# Fitting a nanobody to ribosomal protein uL24

A lysine on a strand of the bacterial large ribosomal subunit protein uL24 offers a binder two things at once: a greasy stalk and a charged, hydrogen-bonding tip. The surface around it, also a mix of nonpolar and polar groups, is the target of a 116-residue nanobody. All structures and binding effects here are computed, not measured.

Target sequence: MKIKTGDKVKVLSGREEVKGKVGKVIQVMHNKKSKKDYVVVEGVNMRKKHIRAGRGQAGQIVELPAPIHISNVMLIDPKTNKPTRVSYTQEGGEKKRIAKKSGEFLD

Starting nanobody: QLQLVESGGGLVQAGGSLRLSCTASGSSLFMGWFRQGPGKEREFVAYIRTYDGRTYYADSVKGRFTISRDNAKNTLYLQMNSLKSEDTAVYYCAALPNIFSEEFVWGKGTRVTVSS

Predicted starting complex, target first:
Amino acid sequence: MKIKTGDKVKVLSGREEVKGKVGKVIQVMHNKKSKKDYVVVEGVNMRKKHIRAGRGQAGQIVELPAPIHISNVMLIDPKTNKPTRVSYTQEGGEKKRIAKKSGEFLD
Amino acid sequence: QLQLVESGGGLVQAGGSLRLSCTASGSSLFMGWFRQGPGKEREFVAYIRTYDGRTYYADSVKGRFTISRDNAKNTLYLQMNSLKSEDTAVYYCAALPNIFSEEFVWGKGTRVTVSS
């Protein structure tokens, strides 16, 4: 996965209230029905969500960041603090993420 | 298939304290406690947002109960002080595993009995 939980990302597109914002990825999700990948970014795209408690029980309204399609965010290199594309290399038989311009490991 | 396992319930005298634990098998956006007393509907007690640690309490428990979480262990706690007979209930751990979830995932519950 190009983007992982804990990464710092910049939102590239969307409403003016969210475009350009930077935040930490708190969840990465694959929606099986739409076959699209999403991220949830702390403090970005906040919405109230009603969560049901079950049959006949009162639910709870919580404020949570709504998902953003993964194509609408770009990883922030933790070393340079600038947006970067991601490339991959093999290390010890595992595929590792590298910030493309700086060459820094992202994992 | 997030799984929740509660522990720490028991018999305690009014005015006493008890600490509940809930261990989650995976990550979640939100964890909390609900309770169901004899002949009553399940009611909200407290929750914590896992990513920023903000807490929310039902009015009936504010100042007496403290919710907290050990992020490294995916373990939720409920410290219950100044217990009253009205706190007698089965306490359920609840979690929201991902942003697309529309209902809580529940544990099986742990019983708390407060005697006068």

Residues are numbered sequentially along each chain, not by an antibody scheme. Every change is made in the binder, and each design is compared with the baseline, the best design so far.

## Around the target's I26, V62 and P65

Is Y51R affinity-enhancing, affinity-reducing or neutral? It is predicted to reduce affinity, so the start remains the baseline. Binder Y51 rests against target I26, E42 and P65. The arginine design yields no reliable pose, so we can only infer that the flat ring is missed.

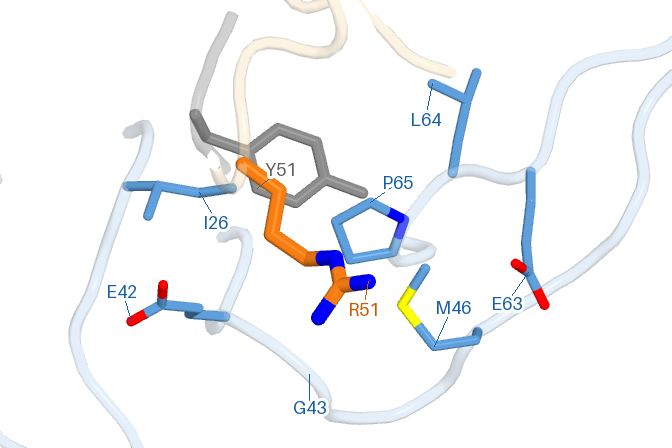
Y51R near target I26, E42 and P65, with the old side chain gray, the new one orange and target residues blue. Here and below, any dashes link polar atoms that lie close in one sampled model; the text counts only contacts that most of the models share.

How is L96I expected to bind relative to the baseline? Comparably, and leucine stays. Both isomers touch target I51, and isoleucine also reaches target V62. Binder L29 and I99 pick up packing too, a reminder that extra contacts need not improve a design.

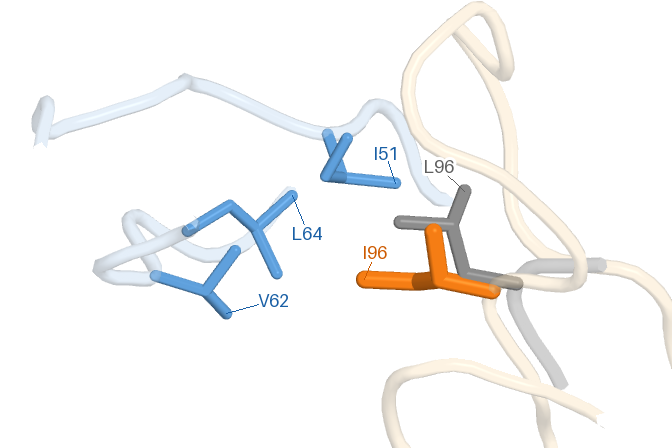
L96I beside target I51, V62 and L64.

What does I99F do to the strength of the complex? It is predicted to strengthen it, and F99 enters the baseline. Isoleucine lies against target V40, L64 and P67. Phenylalanine trades V40 for target R47 and A66, keeping a backbone hydrogen bond to target K49 but losing that to Q27. The broader side chain may fill this space better, though other contacts shift too, including a new salt bridge from binder R49 to target E63.

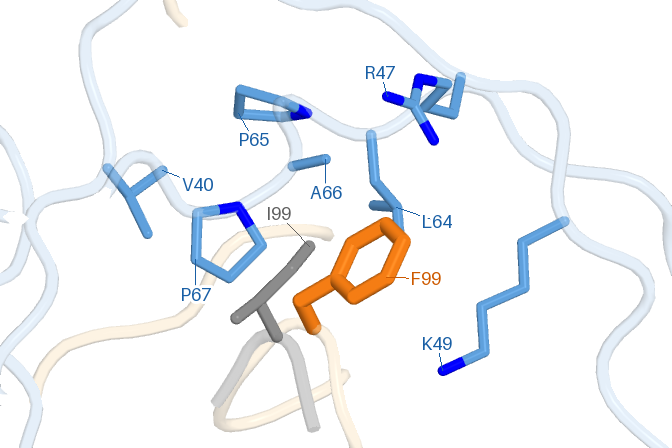
I99F among target V40, R47, K49, L64, A66 and P67.

What is the net effect of E102D on binding? A predicted loss, so glutamate stays. Both residues pair their backbone with that of target R52, and aspartate adds a salt bridge to target K49. Amid other shifts, however, binder L29 loses target I26 and V40. The shorter acid may make its charge pair at a cost to packing elsewhere.

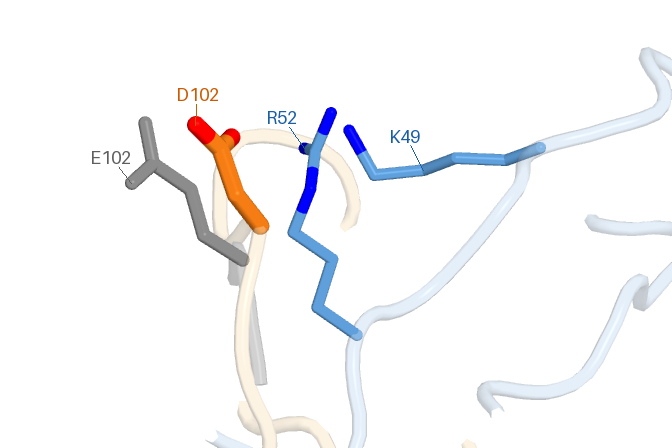
E102D with target K49 and R52.

What does L29F do to the interaction? It loosens the modelled interaction greatly and is set aside. Leucine meets target I26, Q27, V40 and P65, while phenylalanine gives up I26 and P65 for target L64. Binder S27 also loses its hydrogen bond to target Q27. The ring is probably too bulky to sit as leucine does.

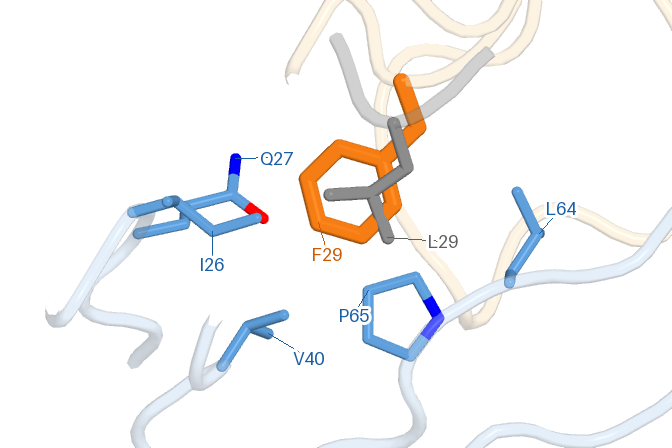
L29F near target I26, Q27, V40, L64 and P65.

Would you class F104T as raising affinity, lowering it or neither? Neither, by prediction, and F104 is retained. Threonine keeps the contact with target I51 but not Q60, while binder F30 and F34 both gain contact with I51. These neighbours may compensate for the missing ring.

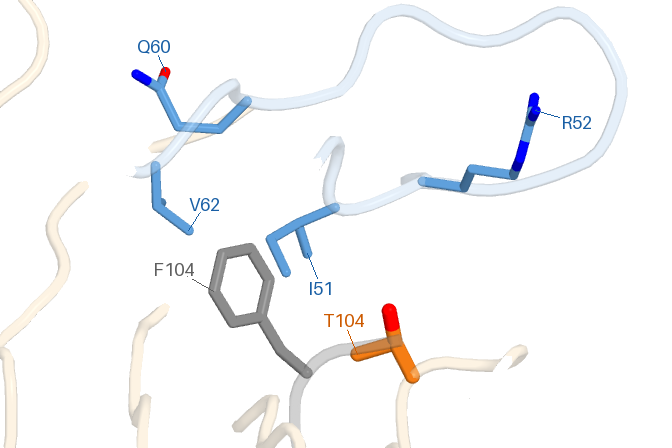
F104T with target I51, R52, Q60 and V62.

What binding outcome should we expect from F30L? A likely improvement, and L30 joins F99 in the baseline. Either side chain touches target V62. With leucine, binder Y47 settles against target Q60 and V62, and binder R49 exchanges its salt bridge with target E63 for a hydrogen bond to that residue's backbone. A smaller hydrophobe may let its neighbours sit better on this strand, although binder S27 and L29 lose contacts.

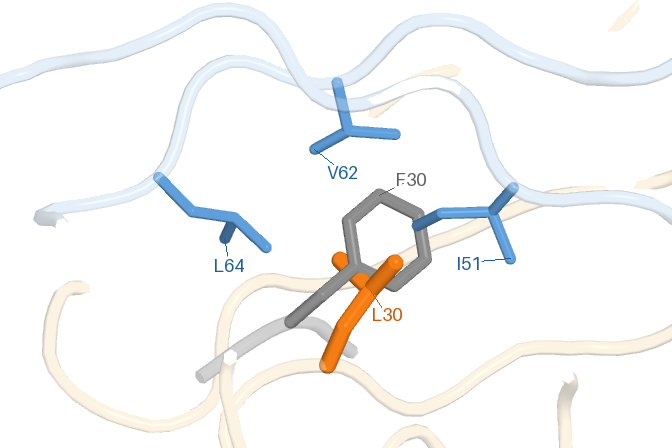
F30L beside target I51, V62 and L64.

On this baseline, what does Y51R do to the strength of the complex? It is predicted to weaken it severely, so tyrosine stays. Arginine keeps target I26 and E42, even forming a salt bridge with the latter, but loses target P65 and brings its positive charge near target K24. Repulsion and lost ring packing plausibly outweigh the new charge pair.

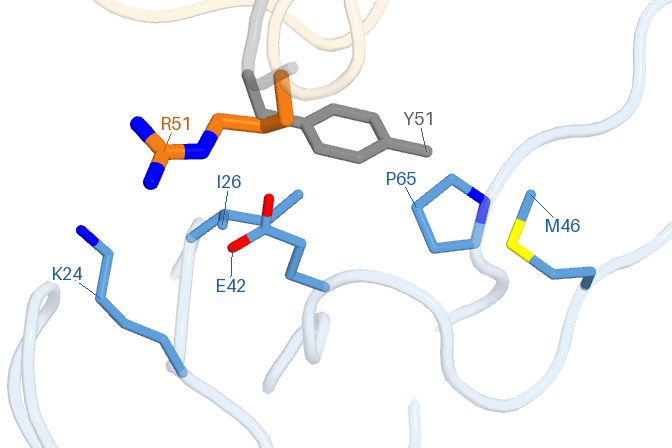
Y51R among target K24, I26, E42 and P65.

## Beside the target's I51 and Q60

What is the net effect of Y47H? A predicted gain in binding, and H47 is carried forward. Tyrosine spans target Q60 and V62, whereas histidine touches only Q60, and the backbone of binder R42 gains a hydrogen bond to target Q57. The smaller polar ring may suit the glutamine beside it and let the target's nearby loop settle.

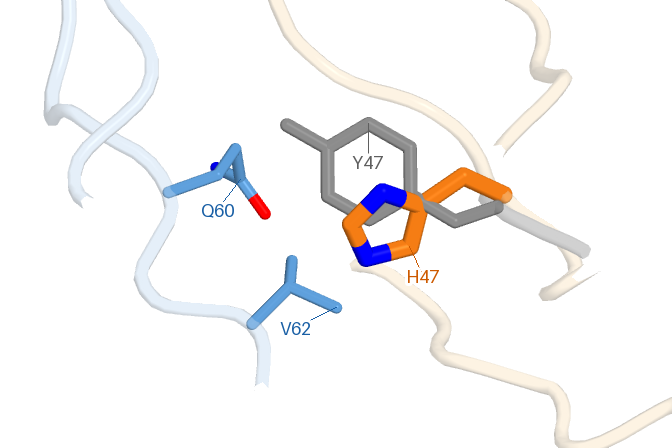
Y47H with target Q60 and V62.

What happens to the interaction with F104L? Nothing notable: the modelled interaction holds, and the baseline is unchanged. Leucine covers target I51 as phenylalanine does. Nearby, binder L30 gains contact with I51 while binder L96 loses it, suggesting that several residues can share this job.

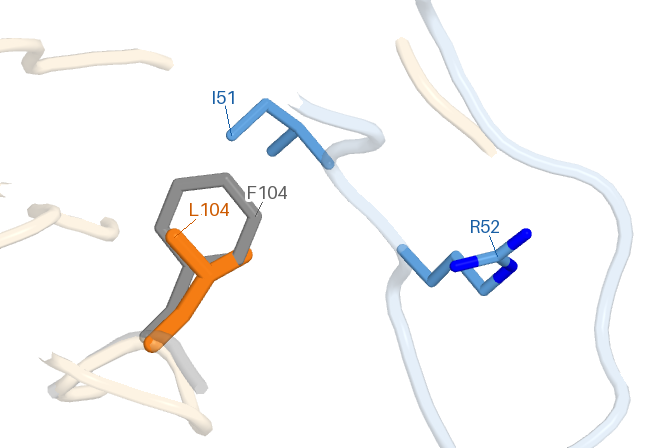
F104L beside target I51 and R52.

## Along the target's Q27 and M29

Is S28A enhancing, reducing or neutral for affinity? It is predicted to be neutral, and serine stays. Either residue only grazes target Q27, and no other contacts change, so the hydroxyl appears to contribute little.

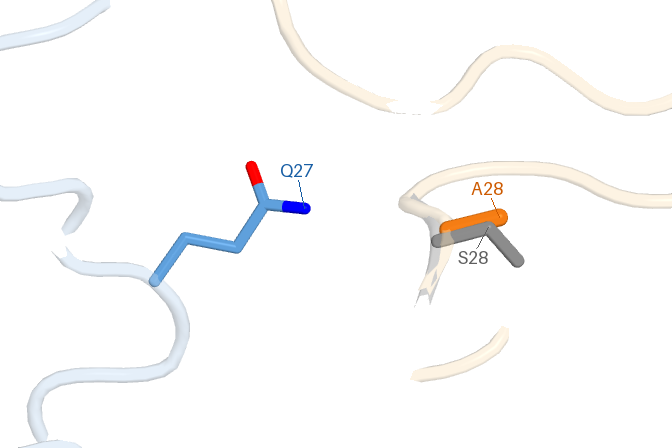
S28A next to target Q27.

How should F100L compare with the baseline? Its expected binding is similar, and it is not adopted. Phenylalanine lies across target M29, Y38 and P67, while leucine reaches only M29. The ring's wider reach seems dispensable.

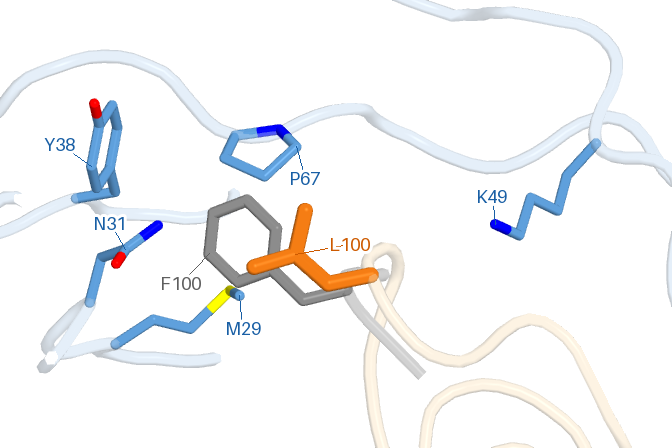
F100L near target M29, Y38 and P67.

How does L29I affect the strength of the complex? It weakens the computed complex, so leucine stays. Isoleucine keeps target Q27 and L64 but loses I26. Phenylalanine also loses I26, which suggests that this position needs leucine's particular shape to reach it.

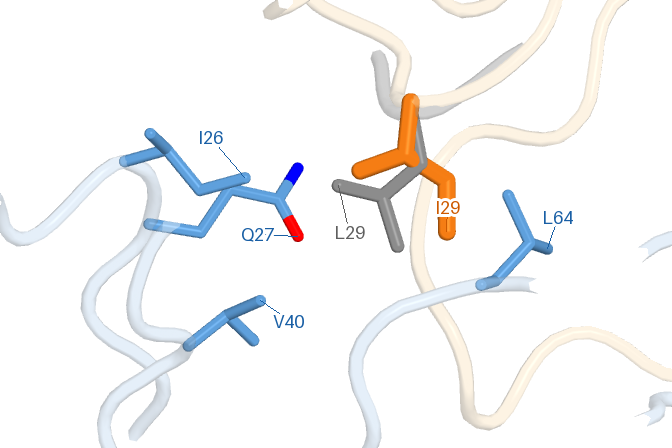
L29I with target I26, Q27, V40 and L64.

## The target strand from V62 to P65

What is the net effect on binding of L30I? A predicted loss, and L30 is retained. Isoleucine keeps target V62 and adds L64, but binder R49 loses its own contact with L64, and binder Y56 loses V62. Branching closer to the backbone may get in these neighbours' way.

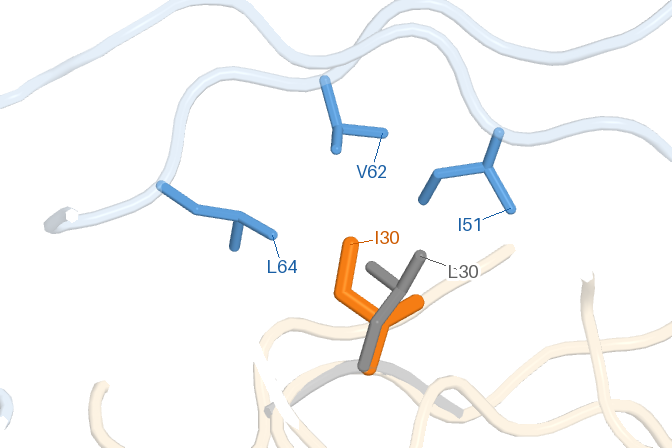
L30I beside target I51, V62 and L64.

What does R49E do to the interaction? It is predicted to loosen it sharply, so arginine stays. Arginine stretches along target V62 and L64 and hydrogen-bonds to the backbone of target E63. Glutamate makes only glancing contact with E63. Its side chain is shorter, cannot donate that bond and shares E63's negative charge, any of which could contribute.

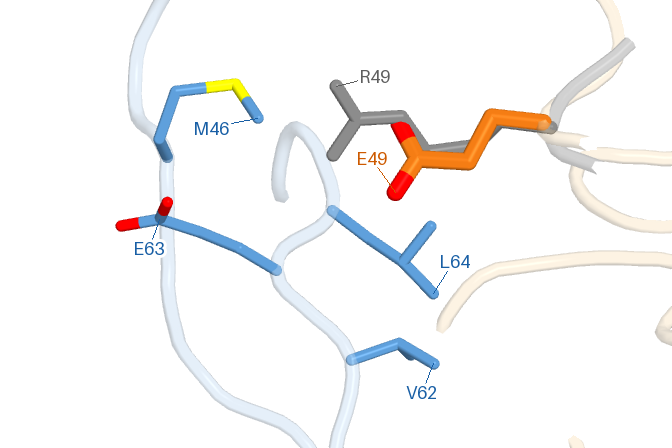
R49E near target V62, E63 and L64.

Does Y51K enhance affinity, reduce it or leave it alone? It greatly reduces predicted affinity and is dropped. Of tyrosine's target partners I26, E42 and P65, lysine keeps only I26. As with arginine, a flexible cation seems a poor substitute for a ring, even with an acid nearby.

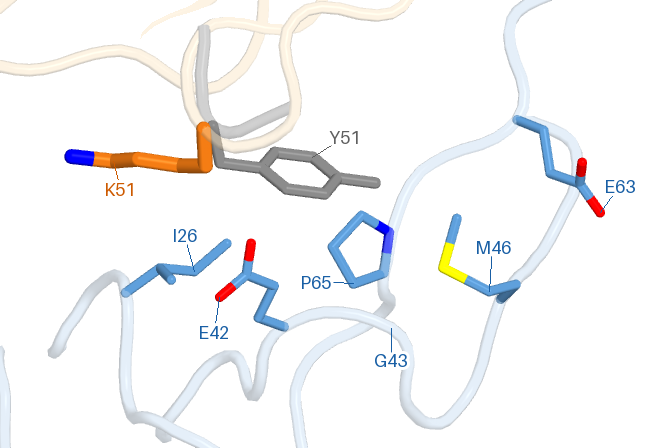
Y51K among target I26, E42 and P65.

## From the target's M29 and K49 across to Q60

What is the expected outcome of F100R? Binding is likely comparable, and F100 remains. Like leucine, arginine holds target M29 while letting go of Y38 and P67. The nonpolar part of its side chain may supply all the packing needed here.

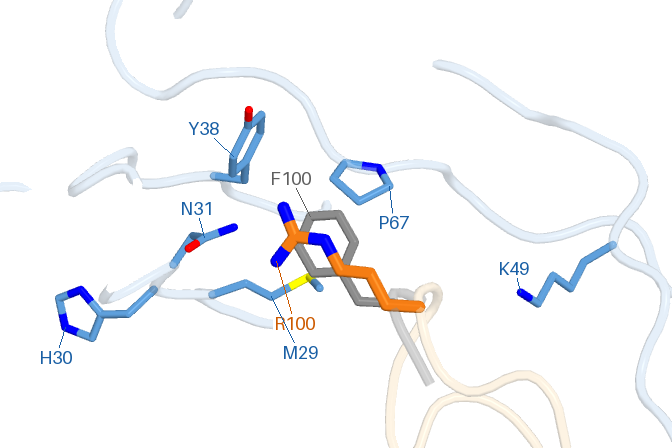
F100R with target M29, Y38 and P67.

What does F99Q do to the strength of the complex? It strengthens the modelled complex, and Q99 enters the baseline. Phenylalanine packs against target R47, K49 and the stretch from L64 to P67. Glutamine packs against target M29, V40 and P67, and its side chain hydrogen-bonds to target K49 and the backbone of P65. Its own backbone keeps the bond to K49 and regains that to target Q27. The amide probably satisfies polar groups that neither isoleucine nor phenylalanine can.

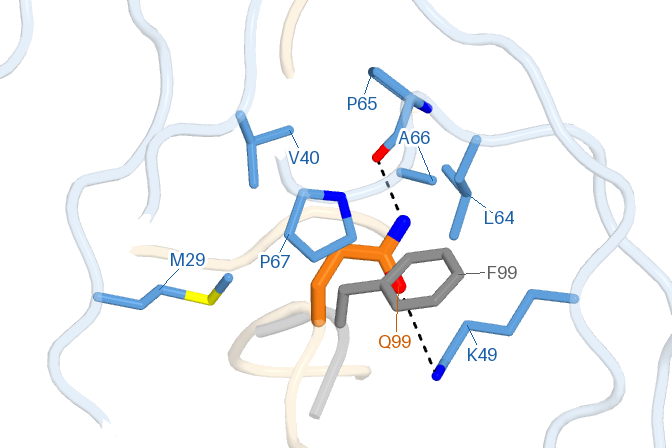
F99Q among target M29, V40, K49, P65 and P67.

What is the net effect of H47Y, which restores the starting residue? A large predicted loss in binding, so histidine stays. Tyrosine touches target V62 instead of Q60. Binder F34 loses target Q60, binder R49 loses V62, and binder Q99 loses its side-chain bond to target K49. The larger ring appears to disturb contacts well beyond its own.

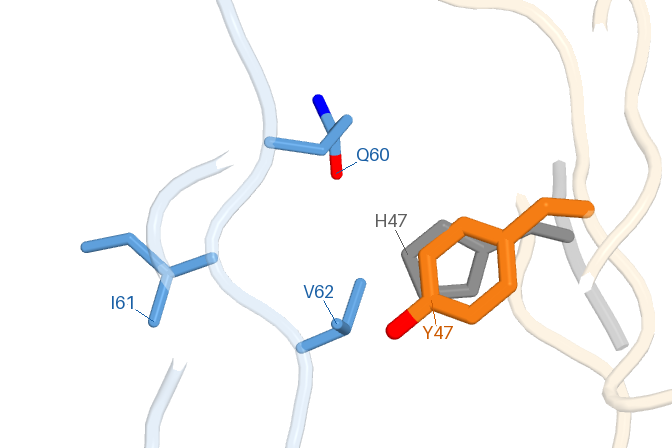
H47Y beside target Q60, I61 and V62.

## The whole interface

The best design overall carries F30L, Y47H and I99Q, the last by way of phenylalanine. It is predicted to bind far better than the start, with a confidently modelled interface.

Final nanobody: QLQLVESGGGLVQAGGSLRLSCTASGSSLLMGWFRQGPGKEREFVAHIRTYDGRTYYADSVKGRFTISRDNAKNTLYLQMNSLKSEDTAVYYCAALPNQFSEEFVWGKGTRVTVSS

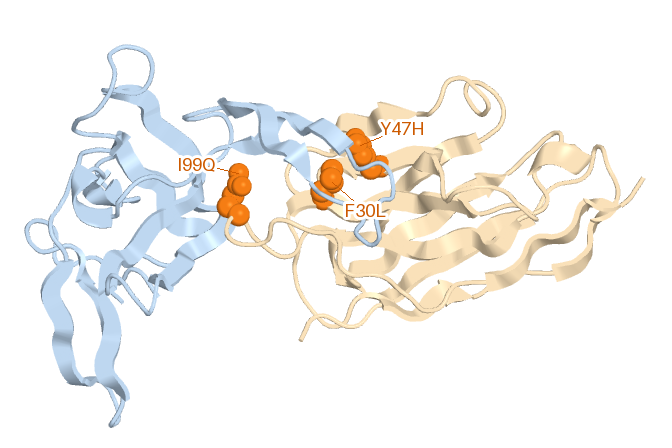
The final complex, with the target pale blue, the binder pale orange and side chains that differ from the start as orange spheres.

What does uL24 want from a binder? At binder position 99, the predictions favor glutamine, which can hydrogen-bond to target K49 and the P65 backbone while still packing. Along the target strand from Q60 to P65, they favor a compact histidine at binder position 47, leucine at 30 and a long, hydrogen-bond-donating arginine at 49. Against target I26, they favor the binder's leucine at 29 and tyrosine ring at 51. Glutamate is preferred to aspartate at binder position 102, where the final model shows both backbone pairing and a salt bridge with target R52. Binder positions 28, 96, 100 and 104 tolerate the changes tried.

The predictions argue against larger rings at binder positions 29, 30 and 47, isoleucine at 29 or 30, a positive charge at 51 and a negative one at 49. Above all, they favor side chains that fit their own place while leaving room for their neighbours.